# Shaping a minibinder against TsaE

The starting design is a 69-residue minibinder with two helices and an acidic tail. Its target is TsaE, a tRNA threonylcarbamoyladenosine biosynthesis protein from a Gammaproteobacteria bacterium.

Target: MTPGLQDRAAVFCARSVDGLTALGRTLGGALQEAVAGSPFLLLALDGELGAGKTTLAAATLAALGVRSRVTSPTYGLVHAHSFAIGGTGRKVEALHVDLYRLRHLAELDELGLEDGIQSTPAAASQVLLVEWFENARGRLGPPDLACRLKHAKRGRLVNLRAHSTPGARILRLLRGTAHSELQLLSE

Starting design: MLTPEERRYRRRRRRVFRKLLGYPREMEKLKKNGGKAAERLNRRMVRWLRKFLNAPDDADDADDADDDD

Computed backbone of the complex, before any changes:
Amino acid sequence: MTPGLQDRAAVFCARSVDGLTALGRTLGGALQEAVAGSPFLLLALDGELGAGKTTLAAATLAALGVRSRVTSPTYGLVHAHSFAIGGTGRKVEALHVDLYRLRHLAELDELGLEDGIQSTPAAASQVLLVEWFENARGRLGPPDLACRLKHAKRGRLVNLRAHSTPGARILRLLRGTAHSELQLLSE
Amino acid sequence: MLTPEERRYRRRRRRVFRKLLGYPREMEKLKKNGGKAAERLNRRMVRWLRKFLNAPDDADDADDADDDD
Repeated sequence: MTPGLQDRAAVFCARSVDGLTALGRTLGGALQEAVAGSPFLLLALDGELGAGKTTLAAATLAALGVRSRVTSPTYGLVHAHSFAIGGTGRKVEALHVDLYRLRHLAELDELGLEDGIQSTPAAASQVLLVEWFENARGRLGPPDLACRLKHAKRGRLVNLRAHSTPGARILRLLRGTAHSELQLLSE
Repeated sequence: MLTPEERRYRRRRRRVFRKLLGYPREMEKLKKNGGKAAERLNRRMVRWLRKFLNAPDDADDADDADDDD
């Protein structure tokens, strides 16, 4: 079943870090539900440096089940989180990726370099959370949910767009987020 | 049912995910042995990802042996 157009977009104003964190908590809870029906979810976080991408990612990952401190993976490229959620102990592998360096990185031409990492098969529900997703240049297709953050006079505007049925279900749950520092502006 | 375009995106996402899943563990090992090896691995992975994301669509076909799951 394909949701209607109003289920595909929303804009929030987060007037504080607490408001943004509340949105992230709901997103993490929605992801816990979504991974049961969707073995792979891709979420994009875009916006200017300092707009709140990592704050939103940290709140989202914490609510999804990550116990460790979440920091930006800008220079480390990726942080991986493995855990189990729900009463059934459903296993989740979450990758928090930052593509910032693809924006400005000249092609490295180091002779003799070999890829020392073997691909690892995933055995669990997979969540790919990508900061600076625009640097993938469309090669990964539209994300299930795209979050774009902008600075605003008193807080952050968070523009959300769903591009899949699971994304639309997540967005529908996000519209129900209630917090004094978070306001749904439009769809 | 997935369209051909959606199948391509799914393949690319799985390949990126699989490639990156083991990277943080290897980085931690290399950091214990000094920072230069870890930095070289980081540069290699950024280069791989950049090349992978710029590759033509038909370059993906060589890795279509079996889907996991």

Binder helix 1 lies across the target's strands, touching Phe40, Leu95 and Leu128. Helix 2 rests on target loops around Leu102 and Ile117, and both helices reach target Arg139.

All structures and effects on binding here are computed, not measured. Each mutant is built from and compared with the reference, the best design so far.

## R13H

Arg13, in helix 1, packs against target Phe40, Leu42 and Leu140 and hydrogen-bonds to the backbone of Leu140 and Pro142. Can histidine stand in?

Result: The mutant underperforms by a wide margin in silico. It cannot be placed reliably on the target, so its contacts are unknown. Histidine may lack arginine's reach.

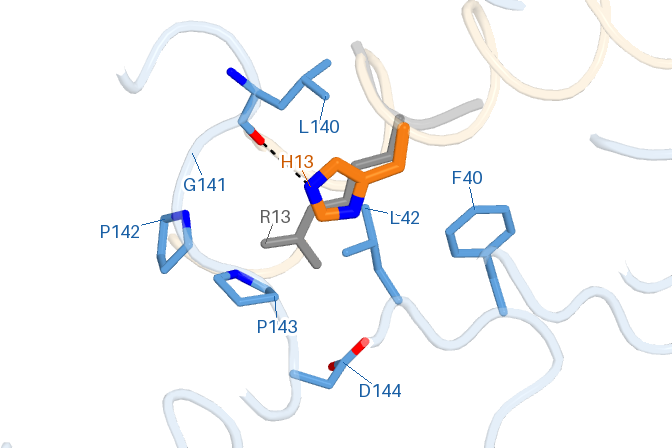
R13H near target Phe40, Leu140 and Pro142, with the old side chain gray, the new one orange and the target's residues blue. Throughout, dashed lines are the polar contacts of just the one model drawn; the text goes by what most predictions agree on, which may be fewer bonds.

## K19H

Lys19, in helix 1, hydrogen-bonds to the backbone of target Ile117. What does histidine do here?

Result: Predicted stability is essentially unchanged, and Lys19 stays. His19 rests against target Gly116 instead, suggesting that the bond is replaceable.

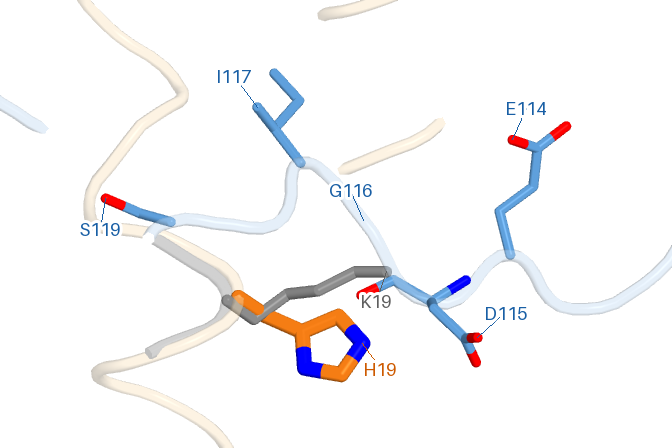
K19H beside target Gly116 and Ile117.

## Y9H

Tyr9, early in helix 1, lies along the target loop from Arg139 to Pro142. How does a smaller ring fare?

Result: The mutant outperforms in silico and becomes the reference. His9 touches only target Leu140 and Gly141. A compact ring may fit this loop more comfortably, but the contacts alone do not explain the gain.

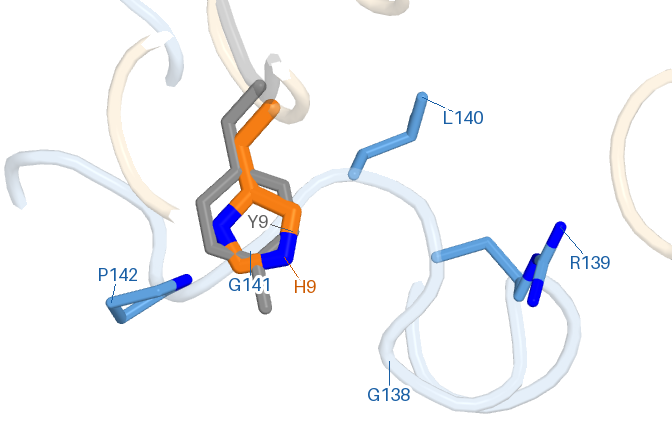
Y9H against target residues Gly138 to Pro142.

## R13A

Arg13 combines nonpolar packing with hydrogen bonds to the target's backbone. What if only alanine's methyl group remains?

Result: The replacement is predicted to destabilize the complex and is dropped. Ala13 still touches target Phe40 and Leu140 but loses Leu42 and both bonds, the likely cost. Why histidine fares worse still is unclear.

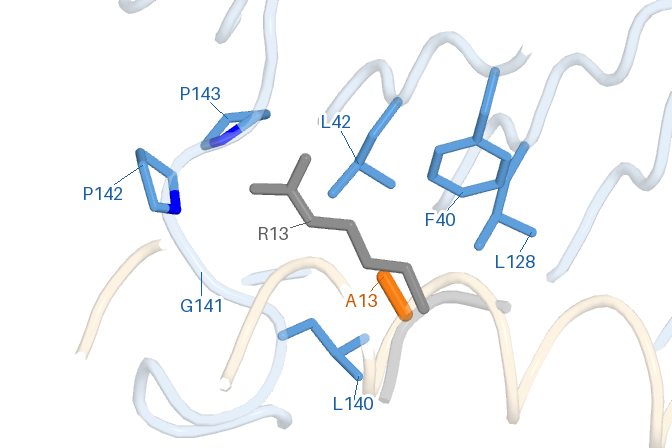
R13A near target Phe40, Leu42, Leu140 and Pro142.

## P24T

Pro24, in helix 1, touches target Val78. How does threonine compare?

Result: A large stabilization is predicted, making this mutant the reference. Thr24 contacts target Val78 and Ala80, while binder Leu21 gains contacts with target Leu95 and Thr120. Unlike proline, threonine has a backbone NH available for hydrogen bonding, which may help the helix settle against the strands.

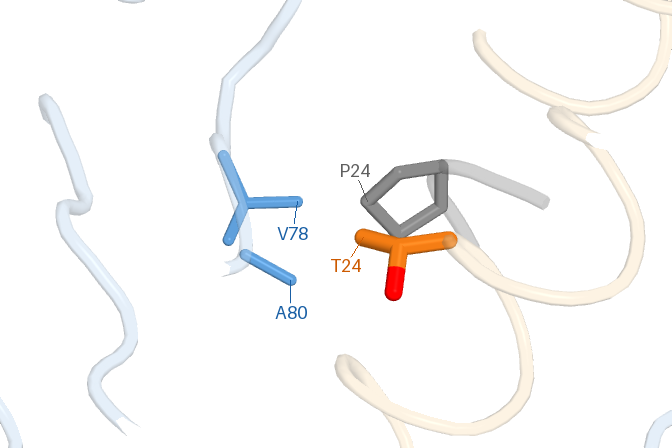
P24T beside target Val78 and Ala80.

## F17G, R18K and P56A

In helix 1, Phe17 packs against target Phe40, Glu93, Leu95, Gln126 and Leu128, while Arg18 touches Ser119 and shares a backbone hydrogen bond with Thr120. Pro56, in the tail, grazes target Arg139. What follows from replacing all three?

Result: The mutant underperforms in silico and is set aside. Gly17 makes only a backbone bond to target Gln126, Lys18 keeps the Thr120 bond, and Ala56 still grazes Arg139. Losing the ring is a plausible cause, though the replacements are not separated here.

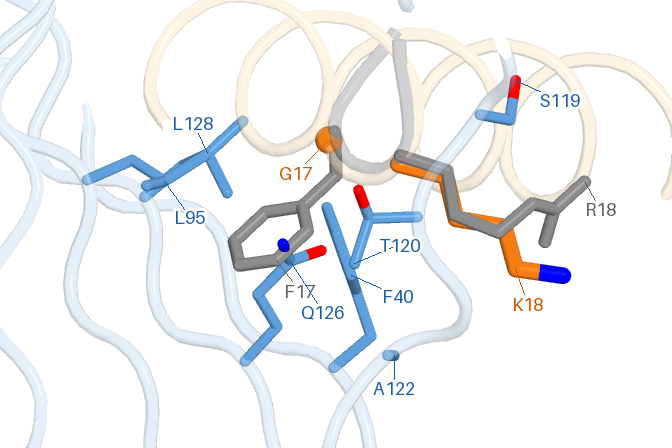
F17G and R18K near target Phe40, Leu95, Thr120 and Gln126.

## V16M

Val16, in helix 1, only brushes target Leu140. Does methionine's length matter?

Result: The mutant ties with the reference in silico, so valine remains. Met16 packs against Leu140, but binder Leu21 loses target Leu95, perhaps offsetting the benefit.

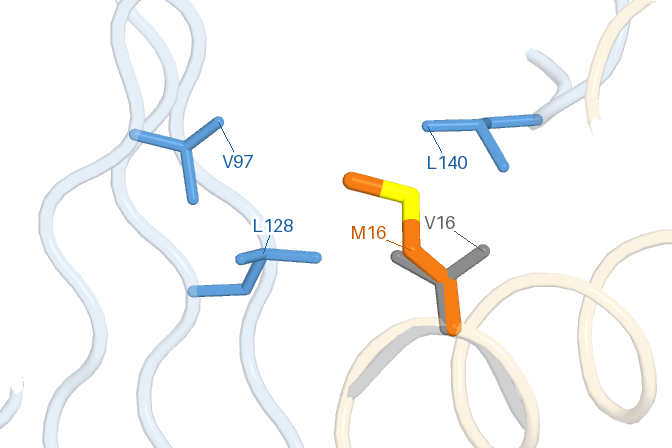
V16M near target Val97, Leu128 and Leu140.

## L53K

Leu53, in helix 2, packs against target Ala136 and Leu140, and its backbone bonds to Arg139. How is lysine received?

Result: Destabilization is predicted, and Leu53 is retained. Lys53 bonds to the backbone of target Leu102 but gives up leucine's contacts and sits beside target Arg137. Lost nonpolar packing and repulsion between positive charges probably both contribute.

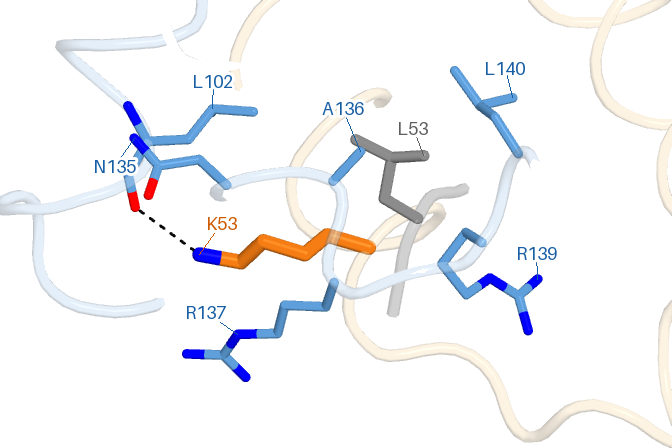
L53K among target Leu102, Ala136, Arg137 and Leu140.

## F17L

Phe17 covers a largely hydrophobic patch on the target's strands. Can leucine fill that role?

Result: This mutant underperforms in silico, so phenylalanine stays. Leu17 keeps target Phe40, Leu95 and Gln126 but misses Glu93 and Leu128. The patch seems to need a broad ring as well as hydrophobicity.

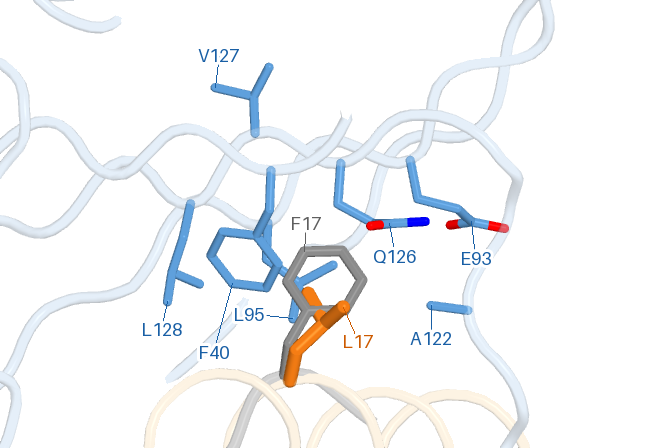
F17L among target Phe40, Glu93, Leu95, Gln126 and Leu128.

## R12L, R47A and D67S

Arg12, in helix 1, packs against target Arg139 and bonds to its backbone, bringing like charges together. Arg47, in helix 2, skims target Gly112, and the tail's Asp67 has no lasting contact. What does replacing these charged residues do?

Result: Together the replacements are predicted to stabilize the complex, and all three enter the reference. Leu12 still packs against Arg139, Ala47 meets target Leu111, and Ser67 stays free. Reduced repulsion may help, although binder Arg8 now approaches Arg139, and no single replacement can be credited.

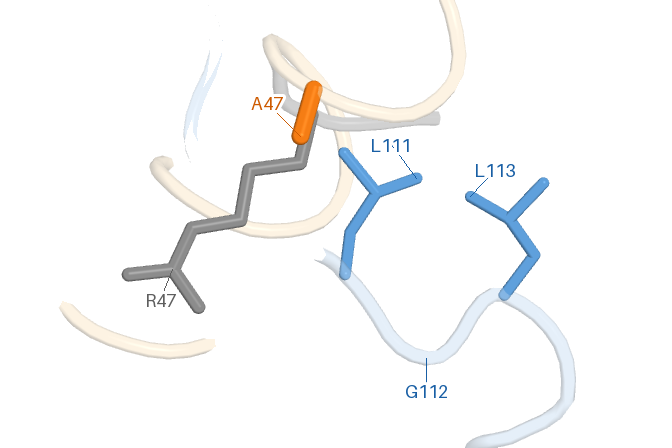
R47A beside target Leu111, Gly112 and Leu113.

## V46I

Val46, in helix 2, lightly touches target Leu77, Arg101 and Leu102. What does one more carbon do?

Result: In silico the two designs are level, and Val46 stays. Ile46 packs against target Leu77, Arg101, Leu105 and Leu108, so more contact need not mean a better design.

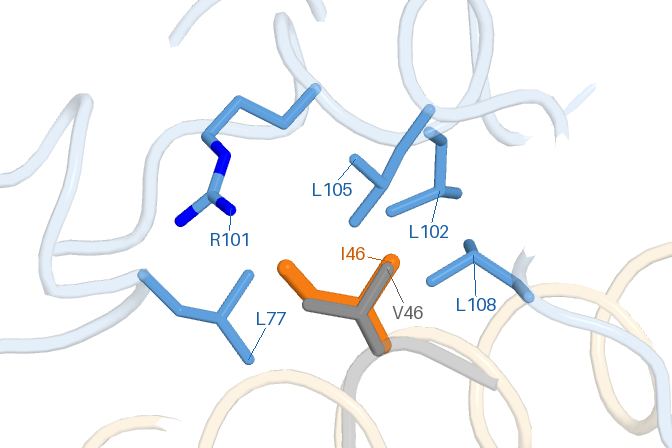
V46I among target Leu77, Arg101, Leu105 and Leu108.

## R13E

Arg13 donates hydrogen bonds to the backbone of target Leu140 and Pro142. What happens when its charge is reversed?

Result: The replacement is predicted to destabilize the complex and is not kept. Glu13 preserves the packing but trades both bonds for one to target Gly141. With histidine and alanine also falling short, the site appears to favor a long donor that reaches backbone carbonyls.

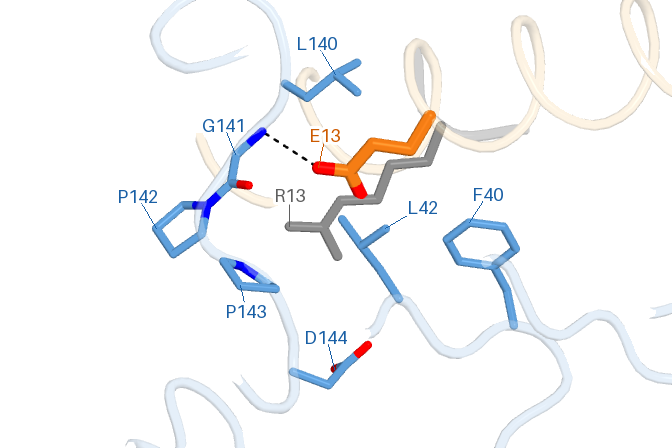
R13E near target Phe40, Leu42 and the Leu140 to Asp144 loop.

## R18Y

Arg18 lies against target Thr120, bonded backbone to backbone. How does tyrosine fare?

Result: Little changes in silico, so Arg18 remains. Tyr18 packs against target Pro121 and Gln126, and its backbone bond shifts to Ser119. Such bonds need no particular side chain, which may explain the tolerance.

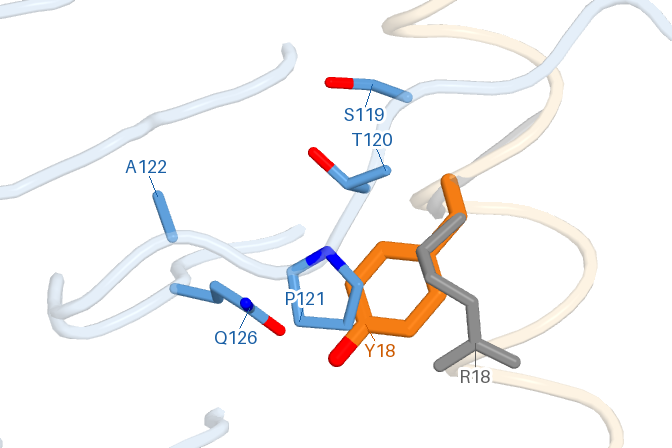
R18Y beside target Ser119, Thr120, Pro121 and Gln126.

## F17M, L41Q and L49G

Phe17 spans the strand patch and touches target Ala122. In helix 2, Leu41 meets target Ile117, and Leu49 meets Leu77 and Leu102. What do these replacements do together?

Result: The mutant underperforms severely in silico and is discarded. Met17 loses target Ala122 and Leu128, Gln41 keeps Ile117, and Gly49 hardly reaches Leu102. Thinner packing on both helices is a likely cause, and glycine may loosen helix 2, but the individual shares are unknown.

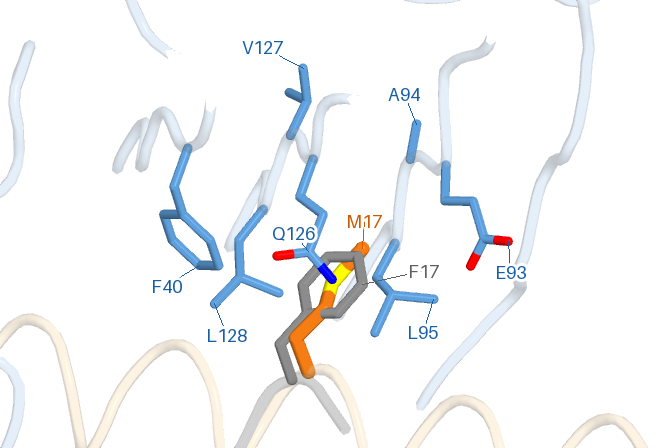
F17M among target Phe40, Leu95, Gln126 and Leu128.

## R44K

Arg44, in helix 2, skims the target loop from Gly112 to Asp115. Does lysine behave differently?

Result: The predicted effect is neutral, and arginine stays. Lys44 lies against target Asp115, and either positive side chain seems to suit this acidic stretch.

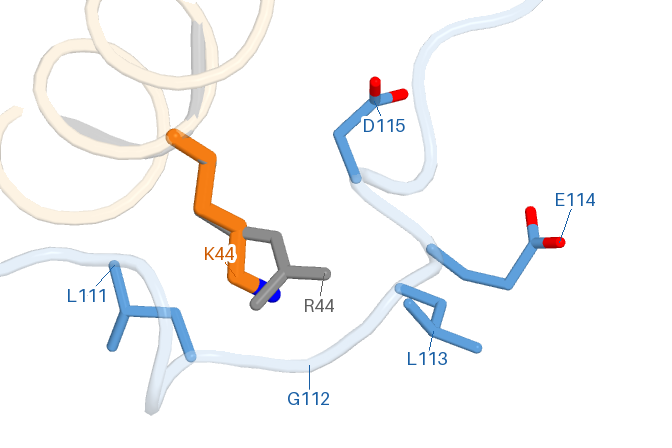
R44K beside target residues Leu111 to Asp115.

## N42R

Asn42, in helix 2, hydrogen-bonds to target Arg101 and the backbone of Tyr75. What does arginine bring?

Result: The mutant matches the reference in silico and is not adopted. Arg42 adds bonding to target Tyr75 and packs against it and Gly76, but replaces the Arg101 bond with a like-charge encounter. These effects may cancel.

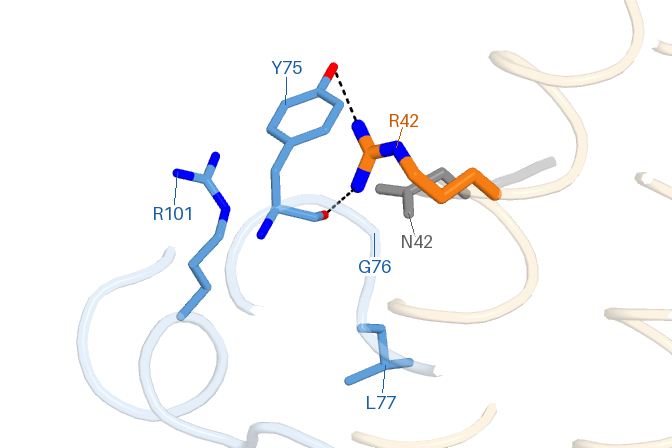
N42R near target Tyr75, Gly76 and Arg101.

## The final design

The best design carries Y9H, R12L, P24T, R47A and D67S. It far outperforms the start in silico, with a confidently predicted interface.

Final design: MLTPEERRHRRLRRRVFRKLLGYTREMEKLKKNGGKAAERLNRRMVAWLRKFLNAPDDADDADDADSDD

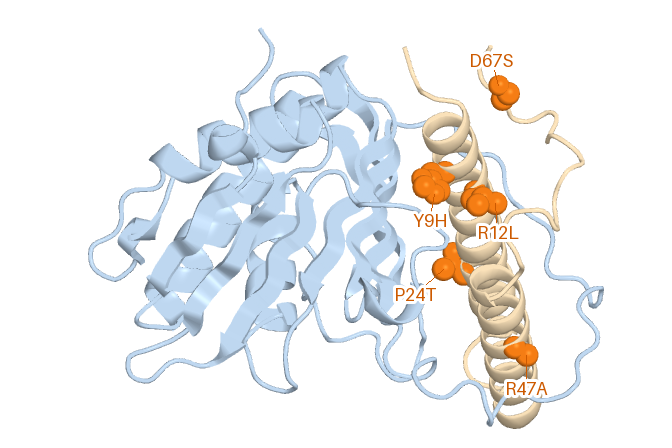
The final complex, with the target pale blue, the binder pale orange and side chains that differ from the start as orange spheres.

## What TsaE wants from a binder

On helix 1, the predictions favor arginine at position 13, reaching the backbone of target Leu140 and Pro142, and phenylalanine at 17, covering target Phe40, Leu95 and Leu128. They prefer threonine to proline at 24, beside target Val78 and Ala80, and histidine to tyrosine at 9.

On helix 2, they favor leucine at 53, against target Ala136 and Leu140. Leucine at 49, leucine at 12 and alanine at 47 also look suitable, though these positions are changed only in combination. Binder positions 16, 18, 19, 42, 44 and 46 tolerate the single replacements tried.

The predictions argue against shortening Arg13 or reversing its charge, shrinking Phe17, and placing a positive charge at 53, next to target Arg137.